# A minibinder against a Thermoactinomycetaceae thioesterase domain-containing protein

Target sequence: MKIAWMDQAPEQWLEKFRFFTPIQVRFSDTDQLGHINNVSYFSYFEYGRIAYLEALDLTKSLLDASQRSAQGVIVTASLECQYLKQVHFGEKVSLGVRISRLGKSSADFEYALVTGENKTLSAAGRGAVVYIDPKTGKSQPIPEEVKDRIRAYEQKMEPIE

Starting binder sequence: GLRVWRDDRGRTVYVEVNGQFVDMRKVELVAMRVQQAENERGFLVPAYVVFRYRNRDTGEDIDLVFDLTGVAPADLLDKASEIVAELTYN

Predicted structure:
Amino acid sequence: MKIAWMDQAPEQWLEKFRFFTPIQVRFSDTDQLGHINNVSYFSYFEYGRIAYLEALDLTKSLLDASQRSAQGVIVTASLECQYLKQVHFGEKVSLGVRISRLGKSSADFEYALVTGENKTLSAAGRGAVVYIDPKTGKSQPIPEEVKDRIRAYEQKMEPIE
Amino acid sequence: GLRVWRDDRGRTVYVEVNGQFVDMRKVELVAMRVQQAENERGFLVPAYVVFRYRNRDTGEDIDLVFDLTGVAPADLLDKASEIVAELTYN
């Protein structure tokens, strides 16, 4: 299966991921046949995005508009899931998260949902976020210190813009 | 836009979207993408969702696009779930 934005074979694409977090699949996430509902994957991506940013110590900088020192927040502009293999309740699920592109006011996240002992790629995701002023909703440049922290974490990967 | 034909058990059999006629018994969902766009005040709000279905017999992909204008961001995933459920043969 070819995914336009993956641009590599899945095995090579997966090697780009440094950060993984376990996903707790709940029974309510599944359909009556025991497969994860297609929409539930987006909730896993959100969880993983938060966990990734927490690991980089960026949640106050990017996720919390209520702080006095907060300059902005990220919001999702798009989110996509490619369903590669059905995932059943009870399978071990982990989610890889990386930032694959860093623009002036935006970033692209990629998500690798892997399952089982062999860490089989079962879903692949991508989403763009935009850094906004929460009072006006207008996009604004991501602070350079935030960009620097992201670049330092991802530094052994392809350059991010 | 959307026209739906159902069998006597209420299951969706055929869908017509923008002149494309799809036998929903022959396809499986292979991708979903949600897109937001800025409204007049500059805030990102839902704009559309794309469901990519693959025909099991031919291997061809078909994208069904649904307008999300007026859907609140908090309702986005529930709305997407409703649309998928309406389109699914079963």

The target, a thioesterase domain-containing protein from Thermoactinomycetaceae, offers a strand running from Val75 to Tyr83 and a neighbouring helix bearing Asn38, Val39 and Phe42. The 90-residue binder pairs its fourth strand with the target strand through backbone hydrogen bonds and lays its own helix against the target helix. All structures and effects on binding here are computed by a structure prediction model, not measured.

## 1. Met32 to Val

Binder Met32, on the pairing strand, lies against target Val39, Phe42 and Tyr83. With valine here, predicted affinity worsens greatly. Valine keeps the aromatic contacts and the backbone bond to target Cys81 but does not reach Val39. It probably supplies too little hydrophobic bulk.

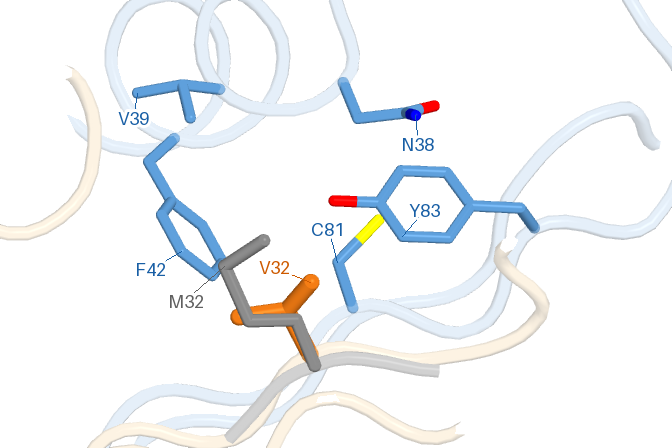
Met32 to Val, with the old side chain gray, the new one orange, and target residues, including Val39, Phe42 and Tyr83, blue. Here and below, any dashes link polar atoms that lie close in one sampled model; the text follows the consensus of the predictions, so the two can differ.

## 2. Val84 to His

Val84, on the binder helix, has no steady partner on the target. With histidine installed, the variant is expected to bind about as well as the running best, still the starting design. His84 hydrogen-bonds to target Asn38, apparently too little to matter in this setting, and is not kept.

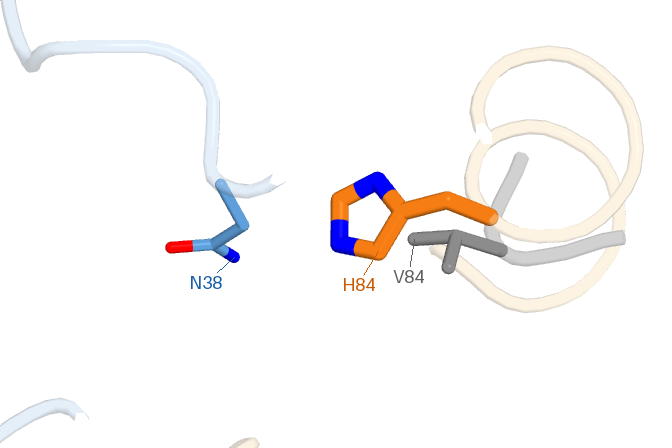
Val84 to His, beside target Asn38.

## 3. Arg33 to Asn

Binder Arg33, on the pairing strand, rests against target Glu80. When asparagine takes its place, predicted affinity falls. Asn33 still touches Glu80, so the contacts do not explain the loss.

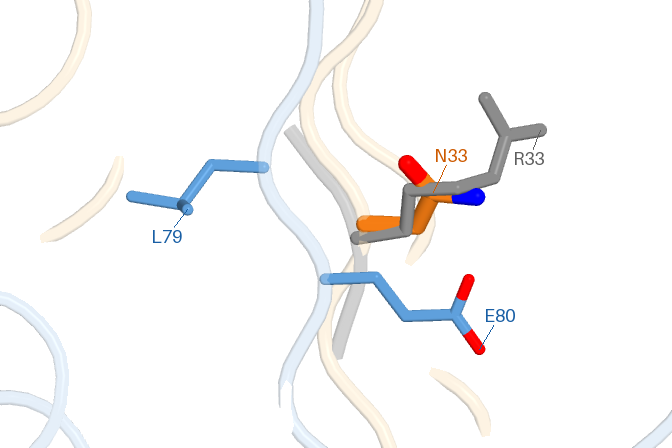
Arg33 to Asn, with target Leu79 and Glu80.

## 4. Val30 to Tyr

Binder Val30 pairs with target Tyr83 through the backbone. With tyrosine, modelled affinity is maintained. The backbone bond persists, the new residue meets target Gln82, and binder Arg52 forms a salt bridge with target Glu80. The position seems to contribute mainly through its main chain, and valine stays.

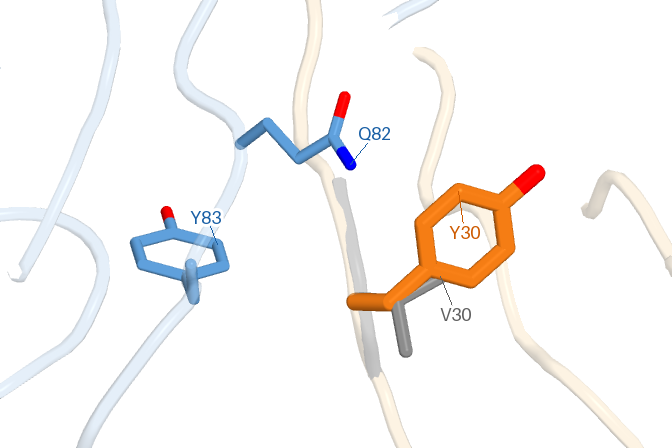
Val30 to Tyr, near target Gln82 and Tyr83.

## 5. Ala31 to Asn

Binder Ala31 touches Gln82 on the target strand. With asparagine installed, the design is predicted to be an inferior binder. Asn31 hydrogen-bonds to target Glu80 and Gln82, while among other shifts binder Met32 loses target Val39. The new bonds may not repay the cost of removing water from these polar groups.

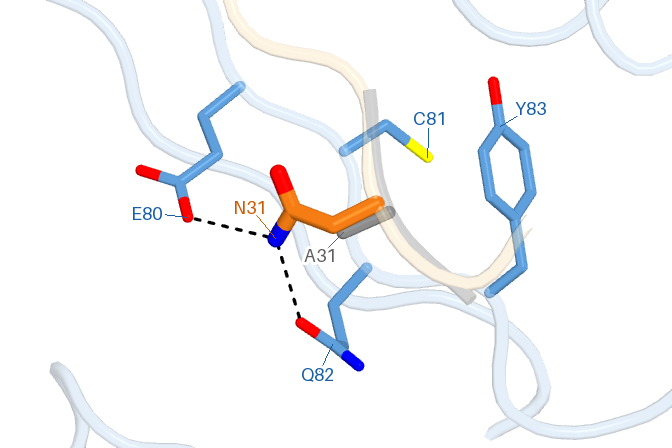
Ala31 to Asn, opposite target Glu80 through Tyr83.

## 6. Ser81 to Arg

Ser81, on the binder helix, touches target Val39. When arginine goes in, predicted affinity rises, and this variant becomes the running best. Arg81 retains that contact and hydrogen-bonds to target Ser40, while binder Ala80 also settles against Val39. Arginine probably suits the spot because its aliphatic stem can cover valine while its tip reaches a polar partner.

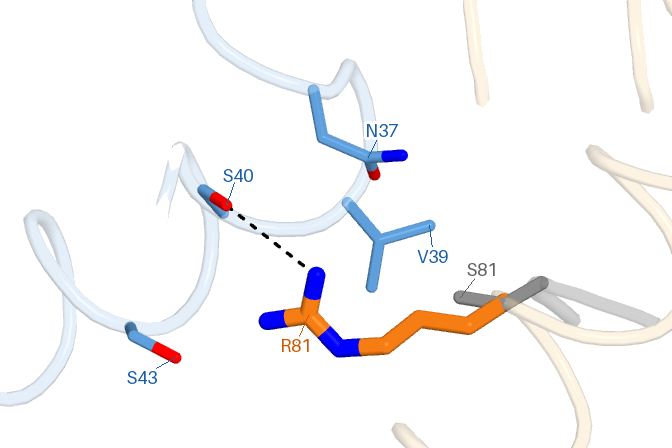
Ser81 to Arg, with target Asn37, Val39, Ser40 and Ser43.

## 7. Gln36 to Phe

Binder Gln36, on the pairing strand, hydrogen-bonds to the backbone of target Thr76 and both touches and pairs with Ala77. With phenylalanine, computed affinity improves, and the replacement is carried forward. Phe36 keeps the backbone pairing and lies across target Thr76, Ala77 and Ser78. Covering the strand with a ring appears to be worth more than the lost hydrogen bond.

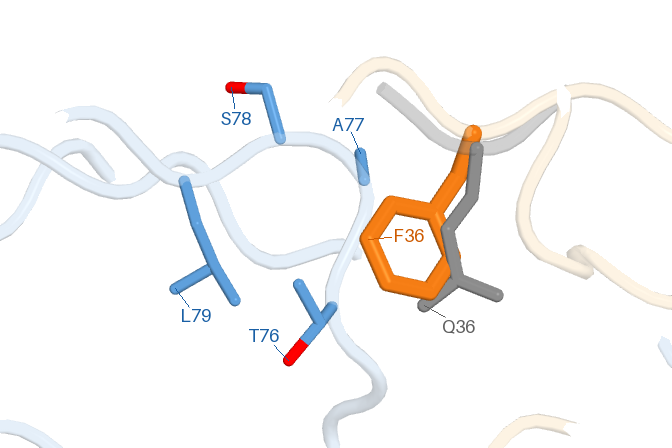
Gln36 to Phe, along target Thr76 through Leu79.

## 8. Val84 to His

In the running best, now carrying Arg81 and Phe36, binder Val84 only grazes target Val39. With histidine installed, the variant is predicted to be a superior binder and becomes the running best. His84 again hydrogen-bonds to target Asn38, but now also packs against Asn38 and Val39. Nearby binder Arg81 may help seat the ring, which would explain the difference from variant 2, although its influence is not separated from that of Phe36.

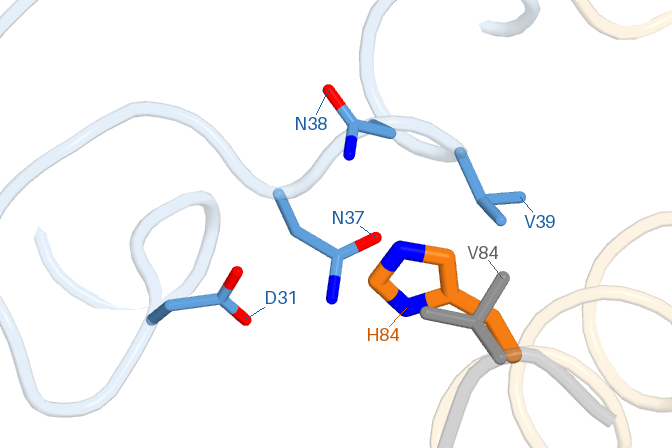
Val84 to His, with target Asp31, Asn37, Asn38 and Val39.

## 9. Met32 to Ile

Binder Met32 still spans target Val39, Phe42 and Tyr83. When isoleucine replaces it, predicted affinity holds, and the running best is unchanged. Like valine, isoleucine keeps the aromatic contacts and loses Val39, so that contact alone is not decisive. Its extra carbon may supply enough bulk, or the interface may now be more forgiving.

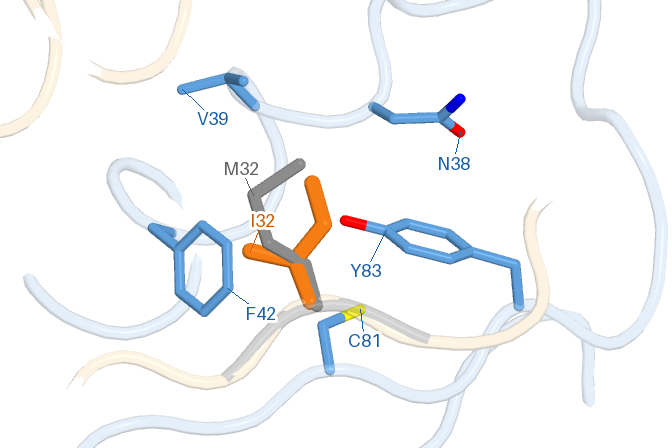
Met32 to Ile, among target Val39, Phe42 and Tyr83.

## 10. Ala80 to Val

Ala80, on the binder helix, leans on target Val39. With valine, modelled affinity is about the same. The larger side chain finds no additional partner, which probably explains the lack of gain, and alanine stays.

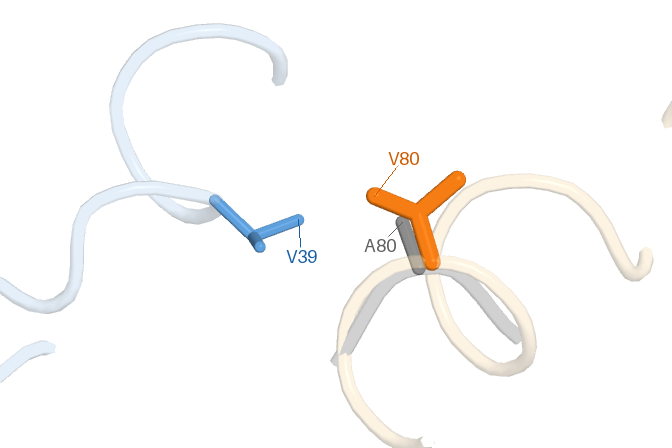
Ala80 to Val, beside target Val39.

## 11. Met32 to Asn

Binder Met32 sits in the hydrophobic patch of target Val39, Phe42 and Tyr83. With asparagine installed, the design is expected to be a far weaker binder. Asn32 has the same partners as isoleucine, including the backbone bond to target Cys81. The likely difference is chemical: a short, polar amide is a poor match for this aromatic surface.

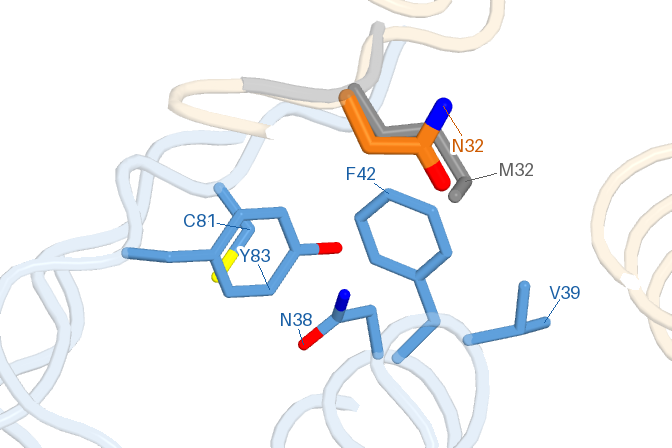
Met32 to Asn, with target Val39, Phe42, Cys81 and Tyr83.

## 12. Arg33 to Gln

Binder Arg33 lies alongside target Glu80. When glutamine goes in, computed affinity holds. Gln33 preserves the contact, suggesting that a positive charge is not required here. The running best keeps arginine.

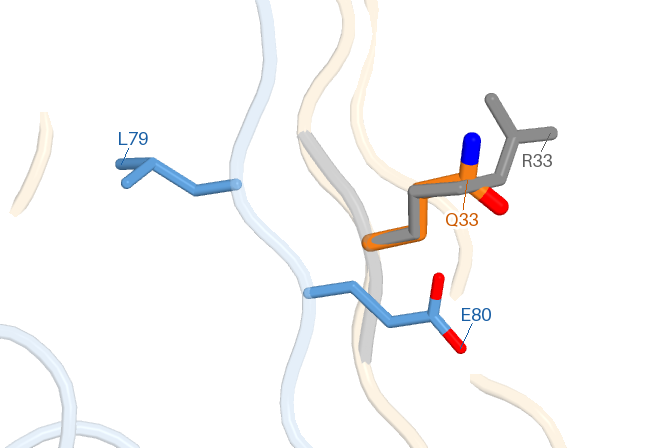
Arg33 to Gln, near target Leu79 and Glu80.

## 13. Arg33 to Ser

The same binder arginine, next to target Glu80, now gives way to serine. Predicted affinity is maintained, and the replacement is not kept. Even this small residue touches Glu80. Length therefore seems unimportant in this design, and the loss in variant 3 may reflect either asparagine itself or the earlier background.

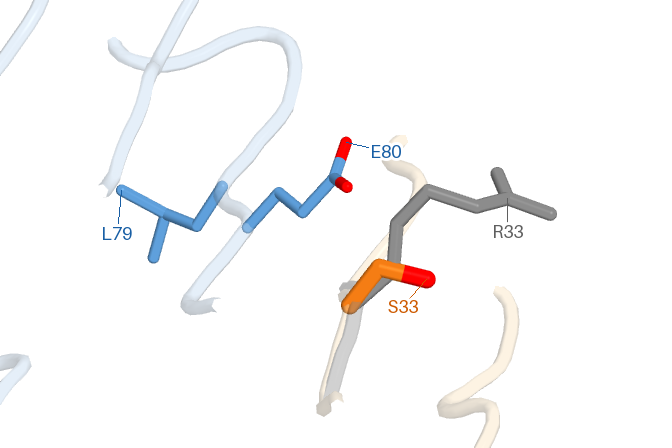
Arg33 to Ser, opposite target Leu79 and Glu80.

## 14. Ala31 to Ser

Binder Ala31 contacts target Gln82. With serine installed, the variant is predicted to be an equivalent binder. Ser31 makes the same contact, and its hydroxyl finds no steady hydrogen bond to the target, so it probably acts much like alanine, which stays.

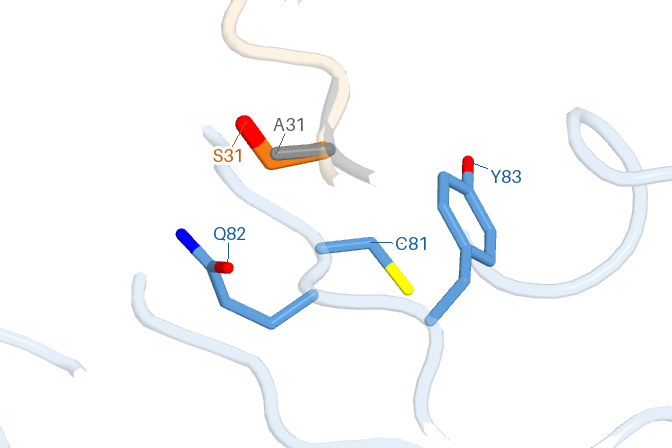
Ala31 to Ser, with target Cys81, Gln82 and Tyr83.

## 15. Leu77 to Phe

Leu77, on the binder helix, meets target Val39, Phe42 and Ser43. When phenylalanine replaces it, modelled affinity holds. The ring keeps Phe42 and Ser43 but exchanges Val39 for target Leu79, apparently an even hydrophobic trade. Leucine is retained.

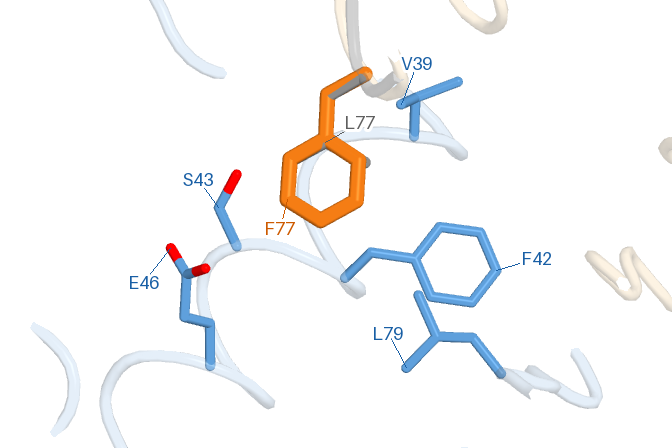
Leu77 to Phe, among target Val39, Phe42, Ser43 and Leu79.

## 16. Ala31 to Asn

Binder Ala31, against target Gln82, is again replaced by asparagine, now alongside binder Phe36, Arg81 and His84. Predicted affinity is maintained, and alanine stays. Asn31 bonds to target Glu80 and Gln82 as in variant 5, but binder Met32 keeps target Val39, which may be why the penalty disappears.

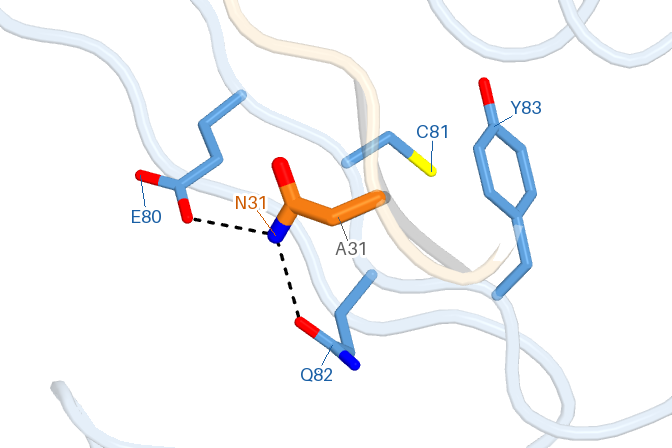
Ala31 to Asn, beside target Glu80 through Tyr83.

## 17. Arg54 to Glu

Arg54, on the binder's fifth strand, only brushes target Met1. With glutamate installed, the design is expected to bind about equally well. Glu54 has no lasting target contact, so the position is probably too peripheral for charge reversal to matter. The running best is unchanged.

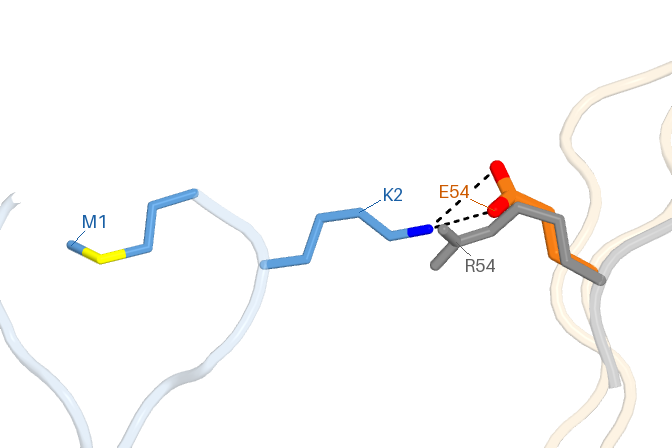
Arg54 to Glu, with target Met1 and Lys2.

## 18. Phe43 to Tyr

Phe43, also on the binder's fifth strand, rests on the target loop at Thr136 and Gly137. When tyrosine goes in, predicted affinity holds, and phenylalanine stays. Tyr43 keeps these contacts and adds a hydrogen bond to the backbone of target Lys135, which may merely replace one made with water.

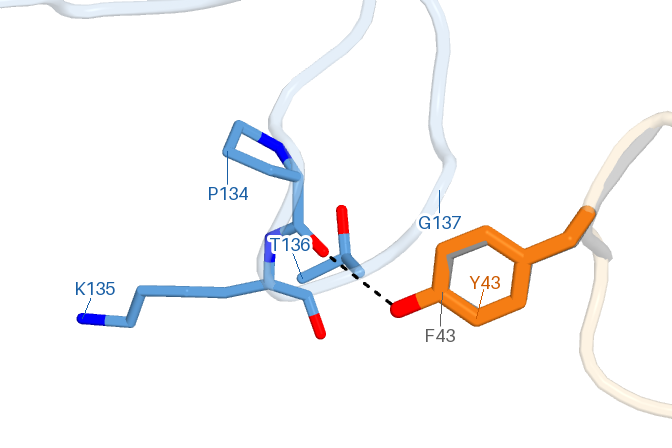
Phe43 to Tyr, against target Pro134 through Gly137.

## The overall best design

The best variant combines Gln36 to Phe, Ser81 to Arg and Val84 to His. It is predicted to bind far better than the starting design, and its interface is modelled with confidence.

Final binder sequence: GLRVWRDDRGRTVYVEVNGQFVDMRKVELVAMRVQFAENERGFLVPAYVVFRYRNRDTGEDIDLVFDLTGVAPADLLDKAREIHAELTYN

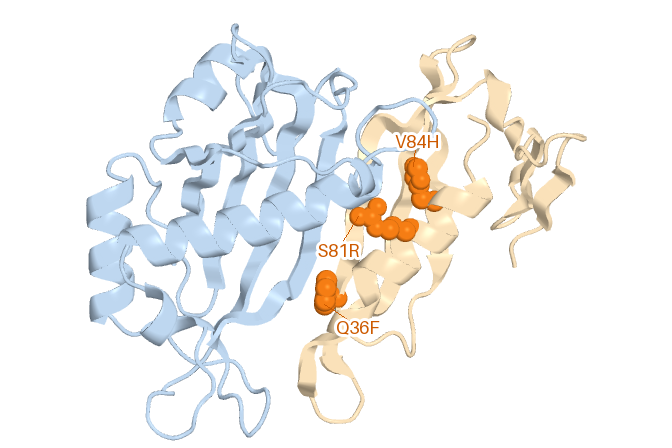
The final complex, with the target pale blue, the binder pale orange, and the changed side chains Phe36, Arg81 and His84 as orange spheres.

## What this target wants from a binder

The predictions favor a binder strand whose positions 30, 32, 34 and 36 pair with the backbone of target Tyr83, Cys81, Leu79 and Ala77. Binder position 32 calls for a sizeable hydrophobic side chain against target Phe42 and Tyr83: methionine or, at least in the final background, isoleucine. At binder position 36, an aromatic ring over target Thr76 and Ala77 is preferred to glutamine.

On the binder helix, they favor residues that cover target Val39 while hydrogen-bonding to its polar neighbours. In the final model, binder Arg81 reaches target Asn37 and Ser40, and binder His84 reaches target Asn38, though histidine helps only in the design where it also packs. Binder position 77 accepts leucine or phenylalanine against target Phe42.

The predictions argue most strongly against valine or asparagine at binder position 32. Asparagine is also a risk at positions 31 and 33, where it lowers predicted affinity in the starting design. Added polar contacts alone bring little modelled benefit, whereas each predicted gain comes with added packing against the target's strand or helix.